The target is a DUF2188 domain-containing protein from Telmatospirillum, and the sequence used here may be just one domain of it.

Target sequence: MPASDWKTITTDDYAADGISTVERAEFGRSTVDIFPCPQNKGKWKYVIDGKVWGWSDDRESAMRDAEVNGWDSEANTLYGRHMRP

The site centres on target strands carrying Lys45, Tyr46, Lys51, Val52, Trp53, Gly54 and Trp55. Loops contribute Cys37, Asn40, Lys43 and Asp49, and helices add Asp17, Asn69, Asp72, Ser73 and Tyr79. The binder is a helical minibinder of 92 residues.

Starting design: MSLPARFAERVARKQENLAQGVRMGVLTPEEVAEAIEDFGEKFGLRRLGRELLDVFERYKDMLKDERAFRAFMREVREVLEEWVRREEARLR

Backbone model:
Amino acid sequence: MPASDWKTITTDDYAADGISTVERAEFGRSTVDIFPCPQNKGKWKYVIDGKVWGWSDDRESAMRDAEVNGWDSEANTLYGRHMRP
Amino acid sequence: MSLPARFAERVARKQENLAQGVRMGVLTPEEVAEAIEDFGEKFGLRRLGRELLDVFERYKDMLKDERAFRAFMREVREVLEEWVRREEARLR
């Protein structure tokens, strides 16, 4: 699959994490943010609709995992849109 | 492998990732608890979400201990295996 349109966003949403910029993408109606973990260099956190959802070992992995989980969250279905009976 | 079993395998890997995040200090227990609850709400699986959250809450402060981590994952798998059985019965 082609890469999603990720944009760098300046925001106050993660000030408590010490983060002022994130990379943001939209997957359906879900908004996903990724950013490096300040306490664990090299690791990245990903946030879906304002809630931390997970972490990954690098930026590309965070993008990939966040996209998969973002579409699952948007679909709001047990098996995703391709797995319905 | 059935569709519920494939989904449960993905959920188990996510639970392991979240628990490893707590062990490493990348994620806080509070962040993980919210993620588990959100999963249950977003997939329409409130019962499963509650069961997984209950397991996590019992282990959240001891996940750095290897025996506790293995016990956590065992309970997660047991919850998911029961869910799979229910879901497979429902889909017949």
């Amino acid at each position: 699959m082609p890469a999603s349109d990720w944009k760098t966003i300046t925001t106050d949403d993660y000030a408590a994490d010490g983060i002022s910029t994130v990379e943001r993408a939209e997957f359906g109606r879900s908004t996903v943010d990724i950013f490096p973990c300040p306490q664990n260099k090299g690791k990245w956190k990903y946030v879906i609709d304002g809630k931390v959802w997970g972490w990954s070992d690098d930026r590309e992995s965070a993008m990939r995992d966040a996209e998969v989980n973002g579409w699952d969250s948007e679909a709001n279905t047990l098996y995703g849109r391709h797995m319905r009976p | 492998m059935s569709l519920p079993a494939r989904f449960a395998e993905r959920v188990a890997r996510k639970q392991e990732n979240l628990a490893q995040g707590v062990r490493m200090g990348v994620l806080t227990p509070e962040e993980v608890a919210e993620a588990i609850e959100d999963f249950g709400e977003k997939f329409g699986l409130r019962r499963l979400g509650r069961e997984l959250l209950d397991v996590f809450e019992r282990y959240k402060d001891m996940l750095k201990d290897e025996r506790a981590f293995r016990a956590f994952m065992r309970e997660v798998r047991e919850v998911l295996e029961e869910w799979v059985r229910r879901e497979e019965a429902r889909l017949r």

None of these binders has been made or tested, so every structure and outcome is a computed prediction. Mutations are always in the binder, and each mutant is compared with the working design, the best one so far.

## Position 21

Q: Gly21, in the binder's first helix, only grazes the target's Trp55. What does G21A do?

A: It is predicted to be very damaging, and no reliable complex emerges. The helix may pass so close to Trp55 that even a methyl group is too much.

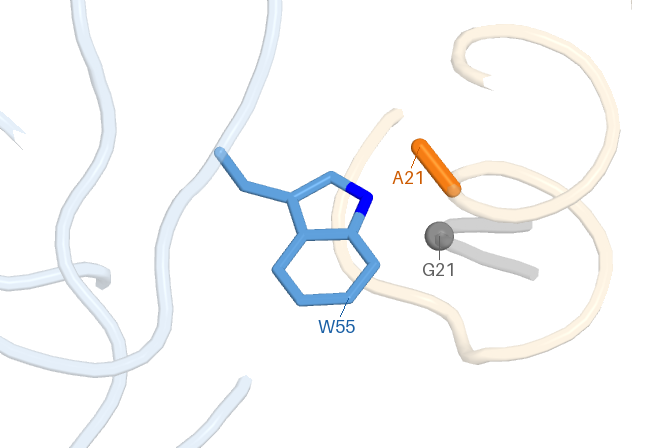
G21A beside target Trp55, with the old side chain in gray, the new one in orange and target residues in blue. Dashes in these pictures mark polar contacts in a single prediction; only those that persist from model to model count as bonds in the text.

## Position 7

Q: Phe7, also in helix 1, rests against the target's Tyr79. How does F7I fare?

A: Predicted binding is essentially unchanged, and the working design stays. Ile7 still meets Tyr79, while binder Phe43 gains contact with target Ser73. An aromatic ring seems unnecessary here.

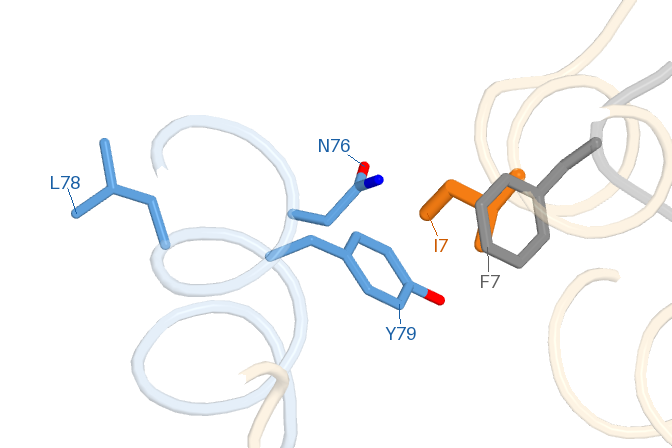
F7I with target Asn76, Leu78 and Tyr79.

## Positions 27 and 31

Q: The binder's loop residue Leu27 lies against target Gly54 and Trp55. Glu31, in helix 2, forms a salt bridge with target Lys45 and touches Val52, though it sits near the like-charged Asp17. What follows from L27M+E31R?

A: This mutant ranks far worse, with no dependable binding arrangement. The charge reversal is a plausible cause, but the pair cannot separate the two mutations.

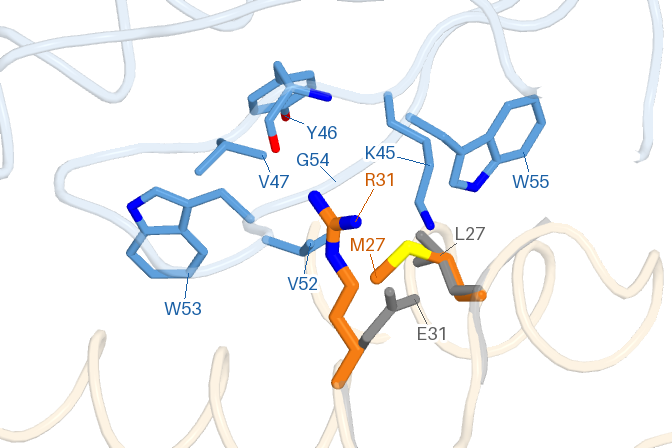
L27M+E31R laid onto the earlier design's pose, near target Lys45, Val52, Gly54 and Trp55.

## Position 31

Q: What about E31R alone, replacing the binder glutamate that pairs with target Lys45?

A: Predicted binding is again greatly reduced, and the binder finds no convincing placement, so this mutation suffices for the loss. Arginine might suit the target's Asp17, but keeping the salt bridge to Lys45 appears to matter more.

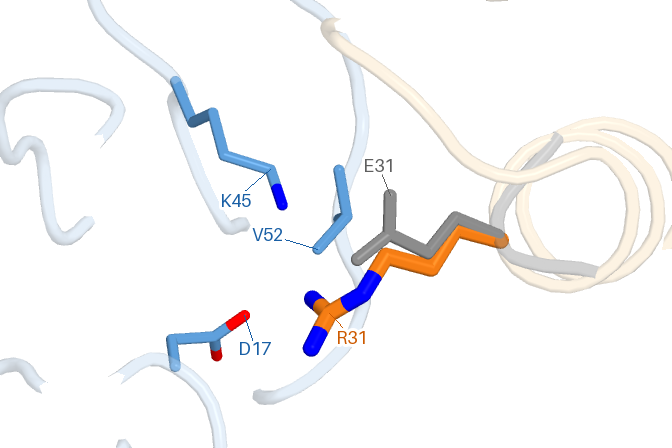
E31R laid onto the earlier design's pose, with target Asp17, Lys45 and Val52.

## Position 14

Q: Lys14, in binder helix 1, hydrogen-bonds to the target's Tyr46. What is the effect of K14E?

A: Predicted affinity is lower. Glu14 bonds to target Tyr46 and Asn69 and touches Trp53, yet binder Met24, Val26 and Leu27 lose their respective contacts with target Lys43, Cys37 and Gly54. The local gains may come at the cost of the loop's fit.

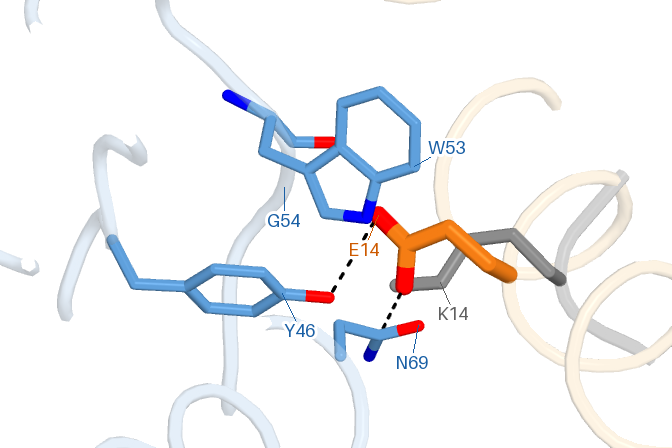
K14E with target Tyr46, Trp53, Gly54 and Asn69.

## Position 7 again

Q: What happens when F7E puts a charge where the binder's phenylalanine meets target Tyr79?

A: The mutation is predicted to be tolerated, without displacing the working design. Glu7 still leans on Tyr79, and binder Phe43 picks up target Trp53 and Ser73. The position may be exposed enough to keep a carboxylate in water.

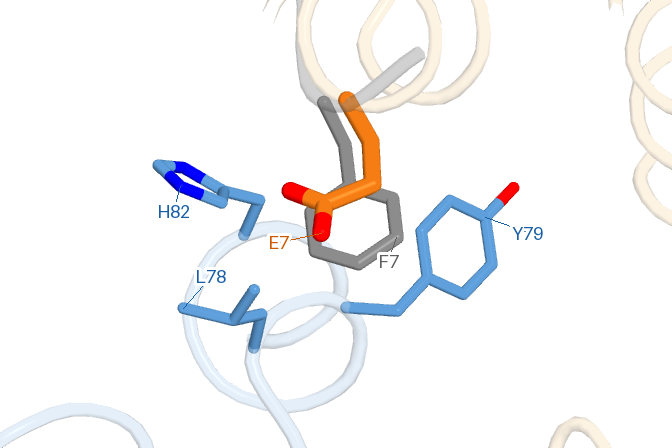
F7E with target Leu78, Tyr79 and His82.

## Positions 21 and 83

Q: Binder Gly21 skims target Trp55, and Trp83, in helix 4, has no lasting target contact. How does G21Y+W83Y compare?

A: It ranks far worse and yields no credible complex. Crowding at position 21 would agree with the alanine result, although a contribution from W83Y cannot be excluded.

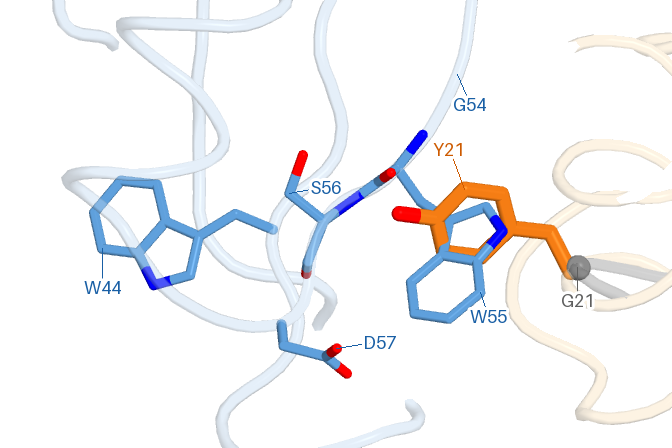
G21Y laid onto the earlier design's pose, near target Trp44, Gly54, Trp55 and Ser56.

## Positions 24 and 31

Q: Met24, in binder helix 1, lies on target Lys43 and Trp55, while Glu31 pairs with target Lys45. What does M24F+E31P bring?

A: It is predicted to destabilize the complex severely, leaving no trustworthy arrangement. Proline removes the salt bridge and could distort helix 2. The phenylalanine's share is unknown.

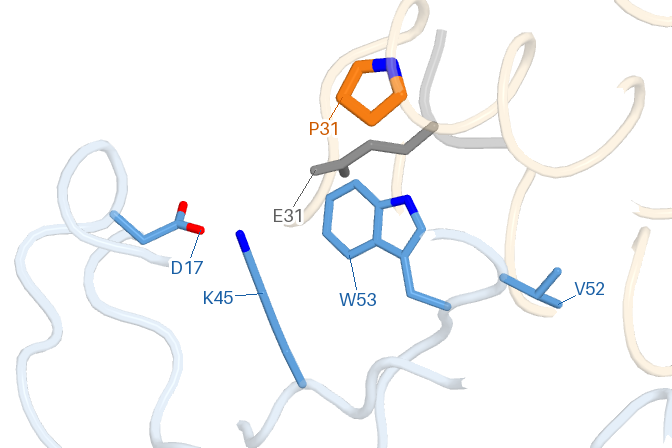
E31P with target Asp17, Lys45, Val52 and Trp53.

## Positions 18 and 21

Q: In binder helix 1, Leu18 brushes target Trp53 and Gly54, and Gly21 brushes Trp55. What comes of L18V+G21W?

A: Predicted affinity is much lower, and no reliable docking is found. Tryptophan probably cannot fit where even alanine seems too large, though L18V is not tested separately.

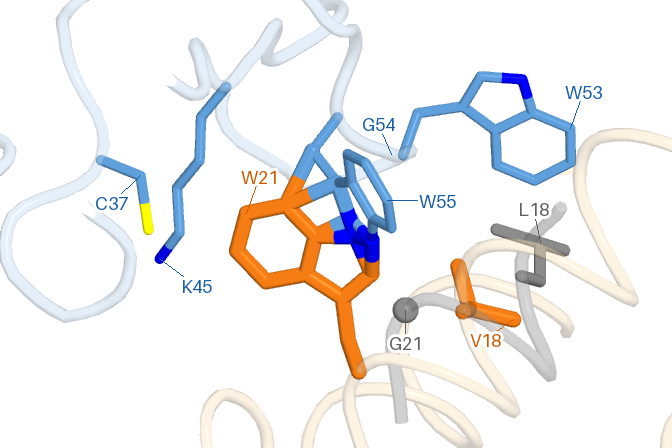
L18V+G21W with target Lys45, Trp53, Gly54 and Trp55.

## Positions 26 and 68

Q: The binder's loop residue Val26 nestles among target Cys37, Asn40, Lys43 and Trp55. Ala68, in helix 4, makes no steady contact. How does V26I+A68P do?

A: Predicted binding is improved, and this becomes the working design. Ile26 keeps target Asn40, Lys43 and Trp55 and trades Cys37 for Lys45, while binder Leu27 lets go of Gly54. Pro68 has no regular target partner. The larger side chain at 26 may fill its hollow better, but neither mutation is isolated.

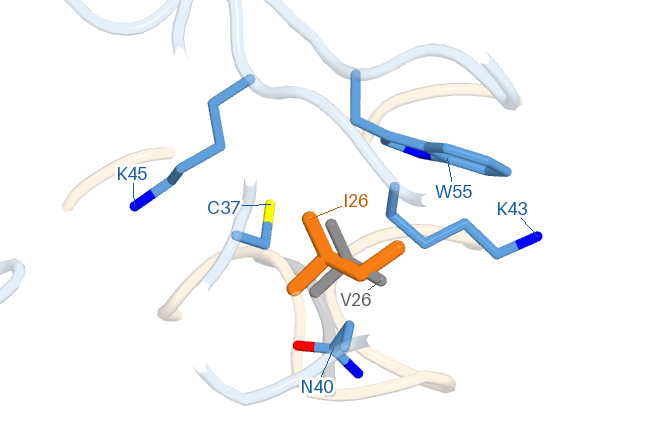
V26I with target Cys37, Asn40, Lys43, Lys45 and Trp55.

## Position 14 again

Q: Binder Lys14 now hydrogen-bonds to target Tyr46 and the backbone of Trp53. What does K14R change?

A: It is predicted to be advantageous and is carried forward. Arg14 gives up Tyr46, keeps the backbone bond and lies against Trp53, which binder Phe43 now touches too. Arginine's flat, positive guanidinium group plausibly suits the tryptophan ring.

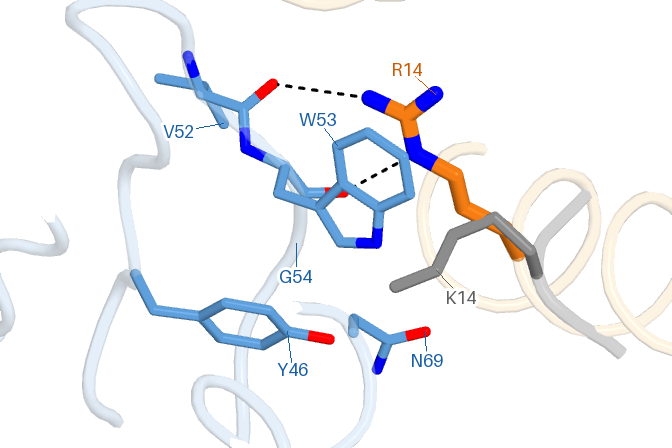
K14R with target Tyr46, Trp53 and Asn69.

## Positions 17, 31 and 42

Q: Asn17, in binder helix 1, rests on target Trp55 and makes backbone hydrogen bonds with it. In helix 2, Glu31 and Lys42 form salt bridges with target Lys45 and Asp49, respectively. What about N17F+E31V+K42H?

A: The mutant ranks far worse, with no convincing bound structure. Three polar anchors are altered at once, so the loss cannot be assigned to any one.

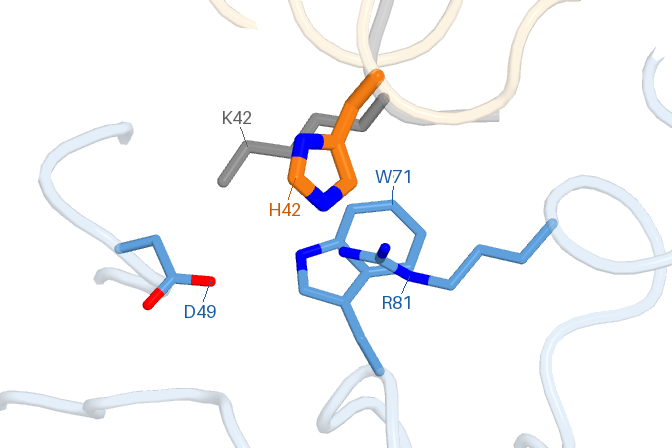
K42H laid onto the earlier design's pose, with target Asp49, Trp71 and Arg81.

## Positions 26, 35 and 38

Q: Binder Ile26 sits against target Asn40, Lys43, Lys45 and Trp55. In helix 2, Ala35 grazes target Val52 and Asp38 touches Lys51. How does I26E+A35M+D38E fare?

A: Predicted binding is sharply reduced. Glu26 bonds to target Asn40 and pairs with Lys45, Glu38 pairs with Lys51, and Met35 finds no steady partner. The binder shifts, its Arg13 reaching target Asn69 and Asp72 while its Asn17 loses Trp55 entirely. New salt bridges apparently do not repay the lost backbone bonds.

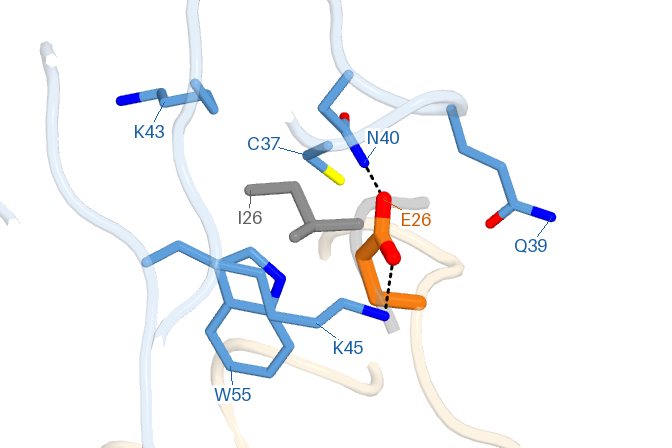
I26E with target Asn40, Lys43, Lys45 and Trp55.

## Positions 3, 7 and 14

Q: Along binder helix 1, Leu3 and Phe7 contact target Tyr79, and Arg14 holds Trp53. What results from L3P+F7L+R14E?

A: The combination is predicted to be highly damaging. Leu7 retains Tyr79, but Pro3 loses it, and Glu14 only skims target Tyr46, Trp53 and Asn69. Binder Ile26 gains a backbone bond to target Lys45. Given the earlier glutamate result, position 14 is a likely contributor, perhaps alongside the proline.

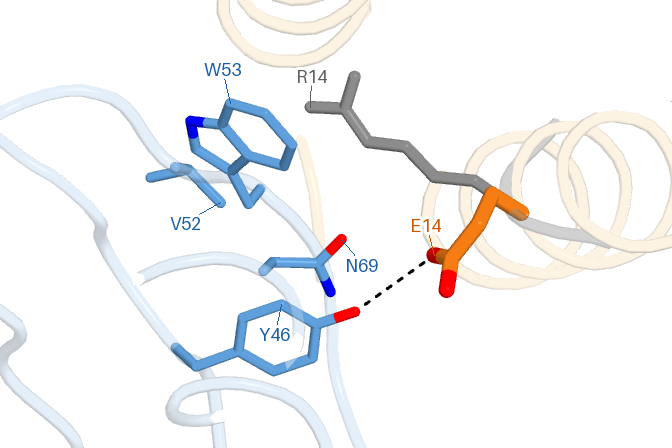
R14E with target Tyr46, Val52, Trp53 and Asn69.

## Positions 18, 39 and 49

Q: Binder Leu18 lightly touches target Trp53 and Gly54. Phe39 in helix 2 and Gly49 in helix 3 have no regular target contact. What does L18N+F39Q+G49F do?

A: It is predicted to stabilize the complex and becomes the working design. Asn18 hydrogen-bonds to the backbone of target Trp53, while binder Arg14 trades its own bond there for one to target Asn69. Binder Gln39 and Ala35 settle against Trp53, and Leu27 regains Gly54. Phe49 makes no lasting contact. A closer fit around Trp53 may explain the gain, which belongs to the three mutations together.

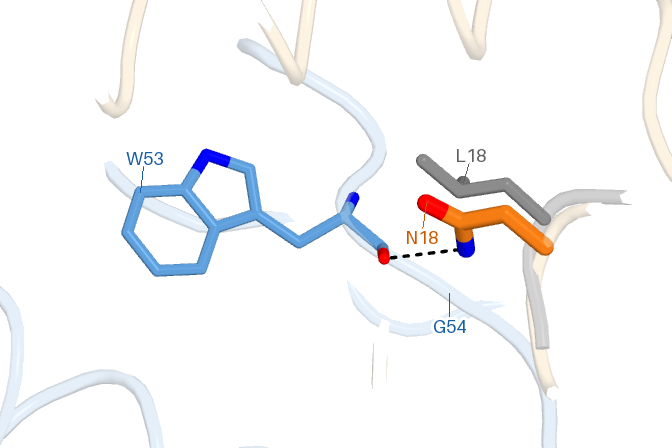
L18N with target Trp53 and Gly54.

## Positions 20, 24 and 89

Q: In binder helix 1, Gln20 grazes target Trp55 and Met24 rests on it. Ala89, in helix 4, has no steady partner. How does Q20E+M24Q+A89E compare?

A: It ranks about the same and is not kept. Glu20 leans on Trp55, Gln24 only brushes it, and Glu89 stays uninvolved. Binder Ala35 and Leu45 lose target Trp53 and Tyr79, respectively. These changes may be minor or may offset each other.

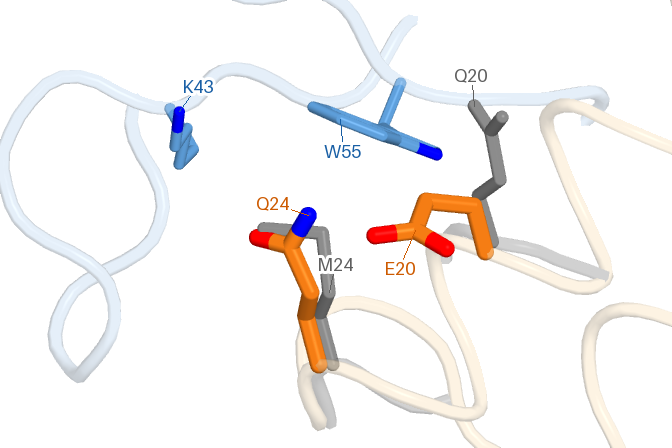
Q20E+M24Q with target Lys43 and Trp55.

## Another residue at position 7

Q: Binder Phe7 still sits against target Tyr79. What is the effect of F7M?

A: Predicted affinity is about level, so phenylalanine stays. Met7 touches target Tyr79 and Asn76, while binder Lys42, Phe43 and Glu87 lose their respective packing against target Ser73, Asp72 and Tyr79. Once more, this position seems undemanding.

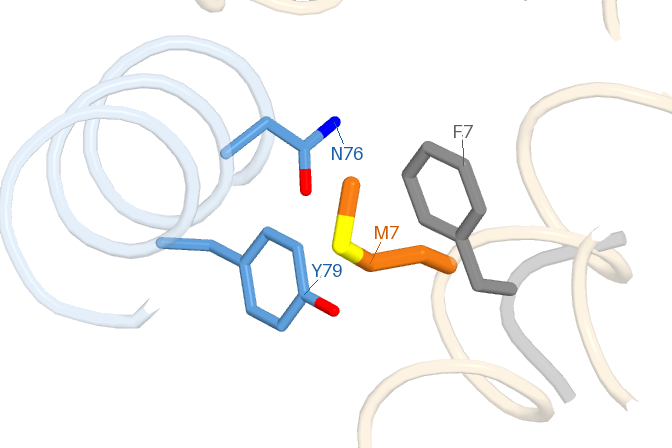
F7M with target Asn76 and Tyr79.

## Position 24

Q: What does M24Q do alone, replacing the binder methionine that lies on target Trp55?

A: It is predicted to be tolerated, with no gain, and is not adopted. Gln24 makes only glancing contact with target Asn40, Lys43 and Trp55, suggesting that methionine's packing adds little.

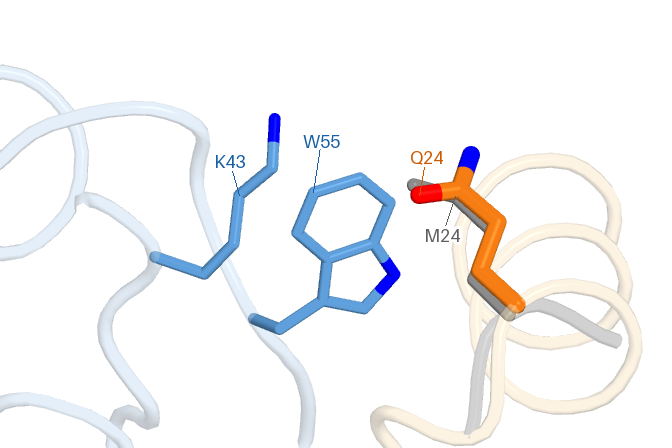
M24Q with target Lys43 and Trp55.

## What the target wants

The best design overall carries K14R+L18N+V26I+F39Q+G49F+A68P. It ranks far better than the start, and its interface is predicted with confidence.

Final design: MSLPARFAERVARRQENNAQGVRMGILTPEEVAEAIEDQGEKFGLRRLFRELLDVFERYKDMLKDERPFRAFMREVREVLEEWVRREEARLR

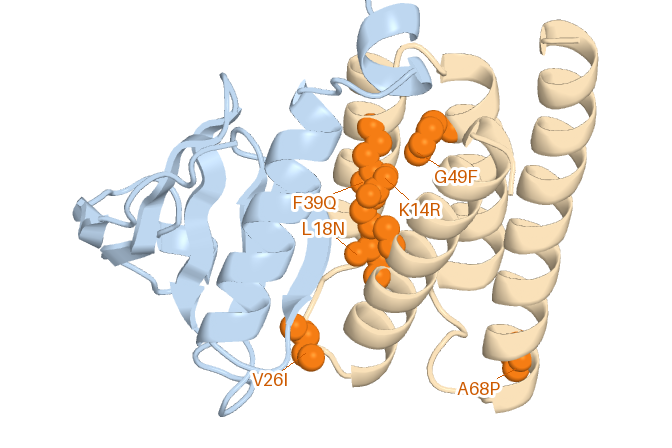
The whole final complex, with the target in pale blue, the binder in pale orange and side chains that differ from the start as orange spheres.

The predictions favor a binder fitted closely around the target's Trp53 and Trp55. At Trp53, they favor arginine at binder position 14, with Ala35, Gln39 and Phe43 packing nearby. Binder Asn17 and Asn18 supply amides that bond to the backbone of Trp55 and Trp53. Beside Trp55, the models prefer glycine at 21 and aliphatic loop residues, Ile26 and Leu27. Support for Asn18, Ile26 and Gln39 comes only from combined mutations.

Around this core, the favored design matches charges, pairing binder Glu31 with target Lys45, Glu34 with Lys51, Lys42 with Asp49 and Arg10 with Asp72. Of these, only Glu31 is probed alone, and every mutant lacking it ranks far worse. Binder Leu3, Pro4, Phe7, Leu45, Trp83 and Glu87 surround target Tyr79. Position 7 also accepts isoleucine, glutamate or methionine, and position 24 accepts glutamine.

The predictions argue against enlarging binder Gly21, replacing Glu31, putting glutamate at 14, or accepting new salt bridges that come with the loss of Asn17's hold on target Trp55.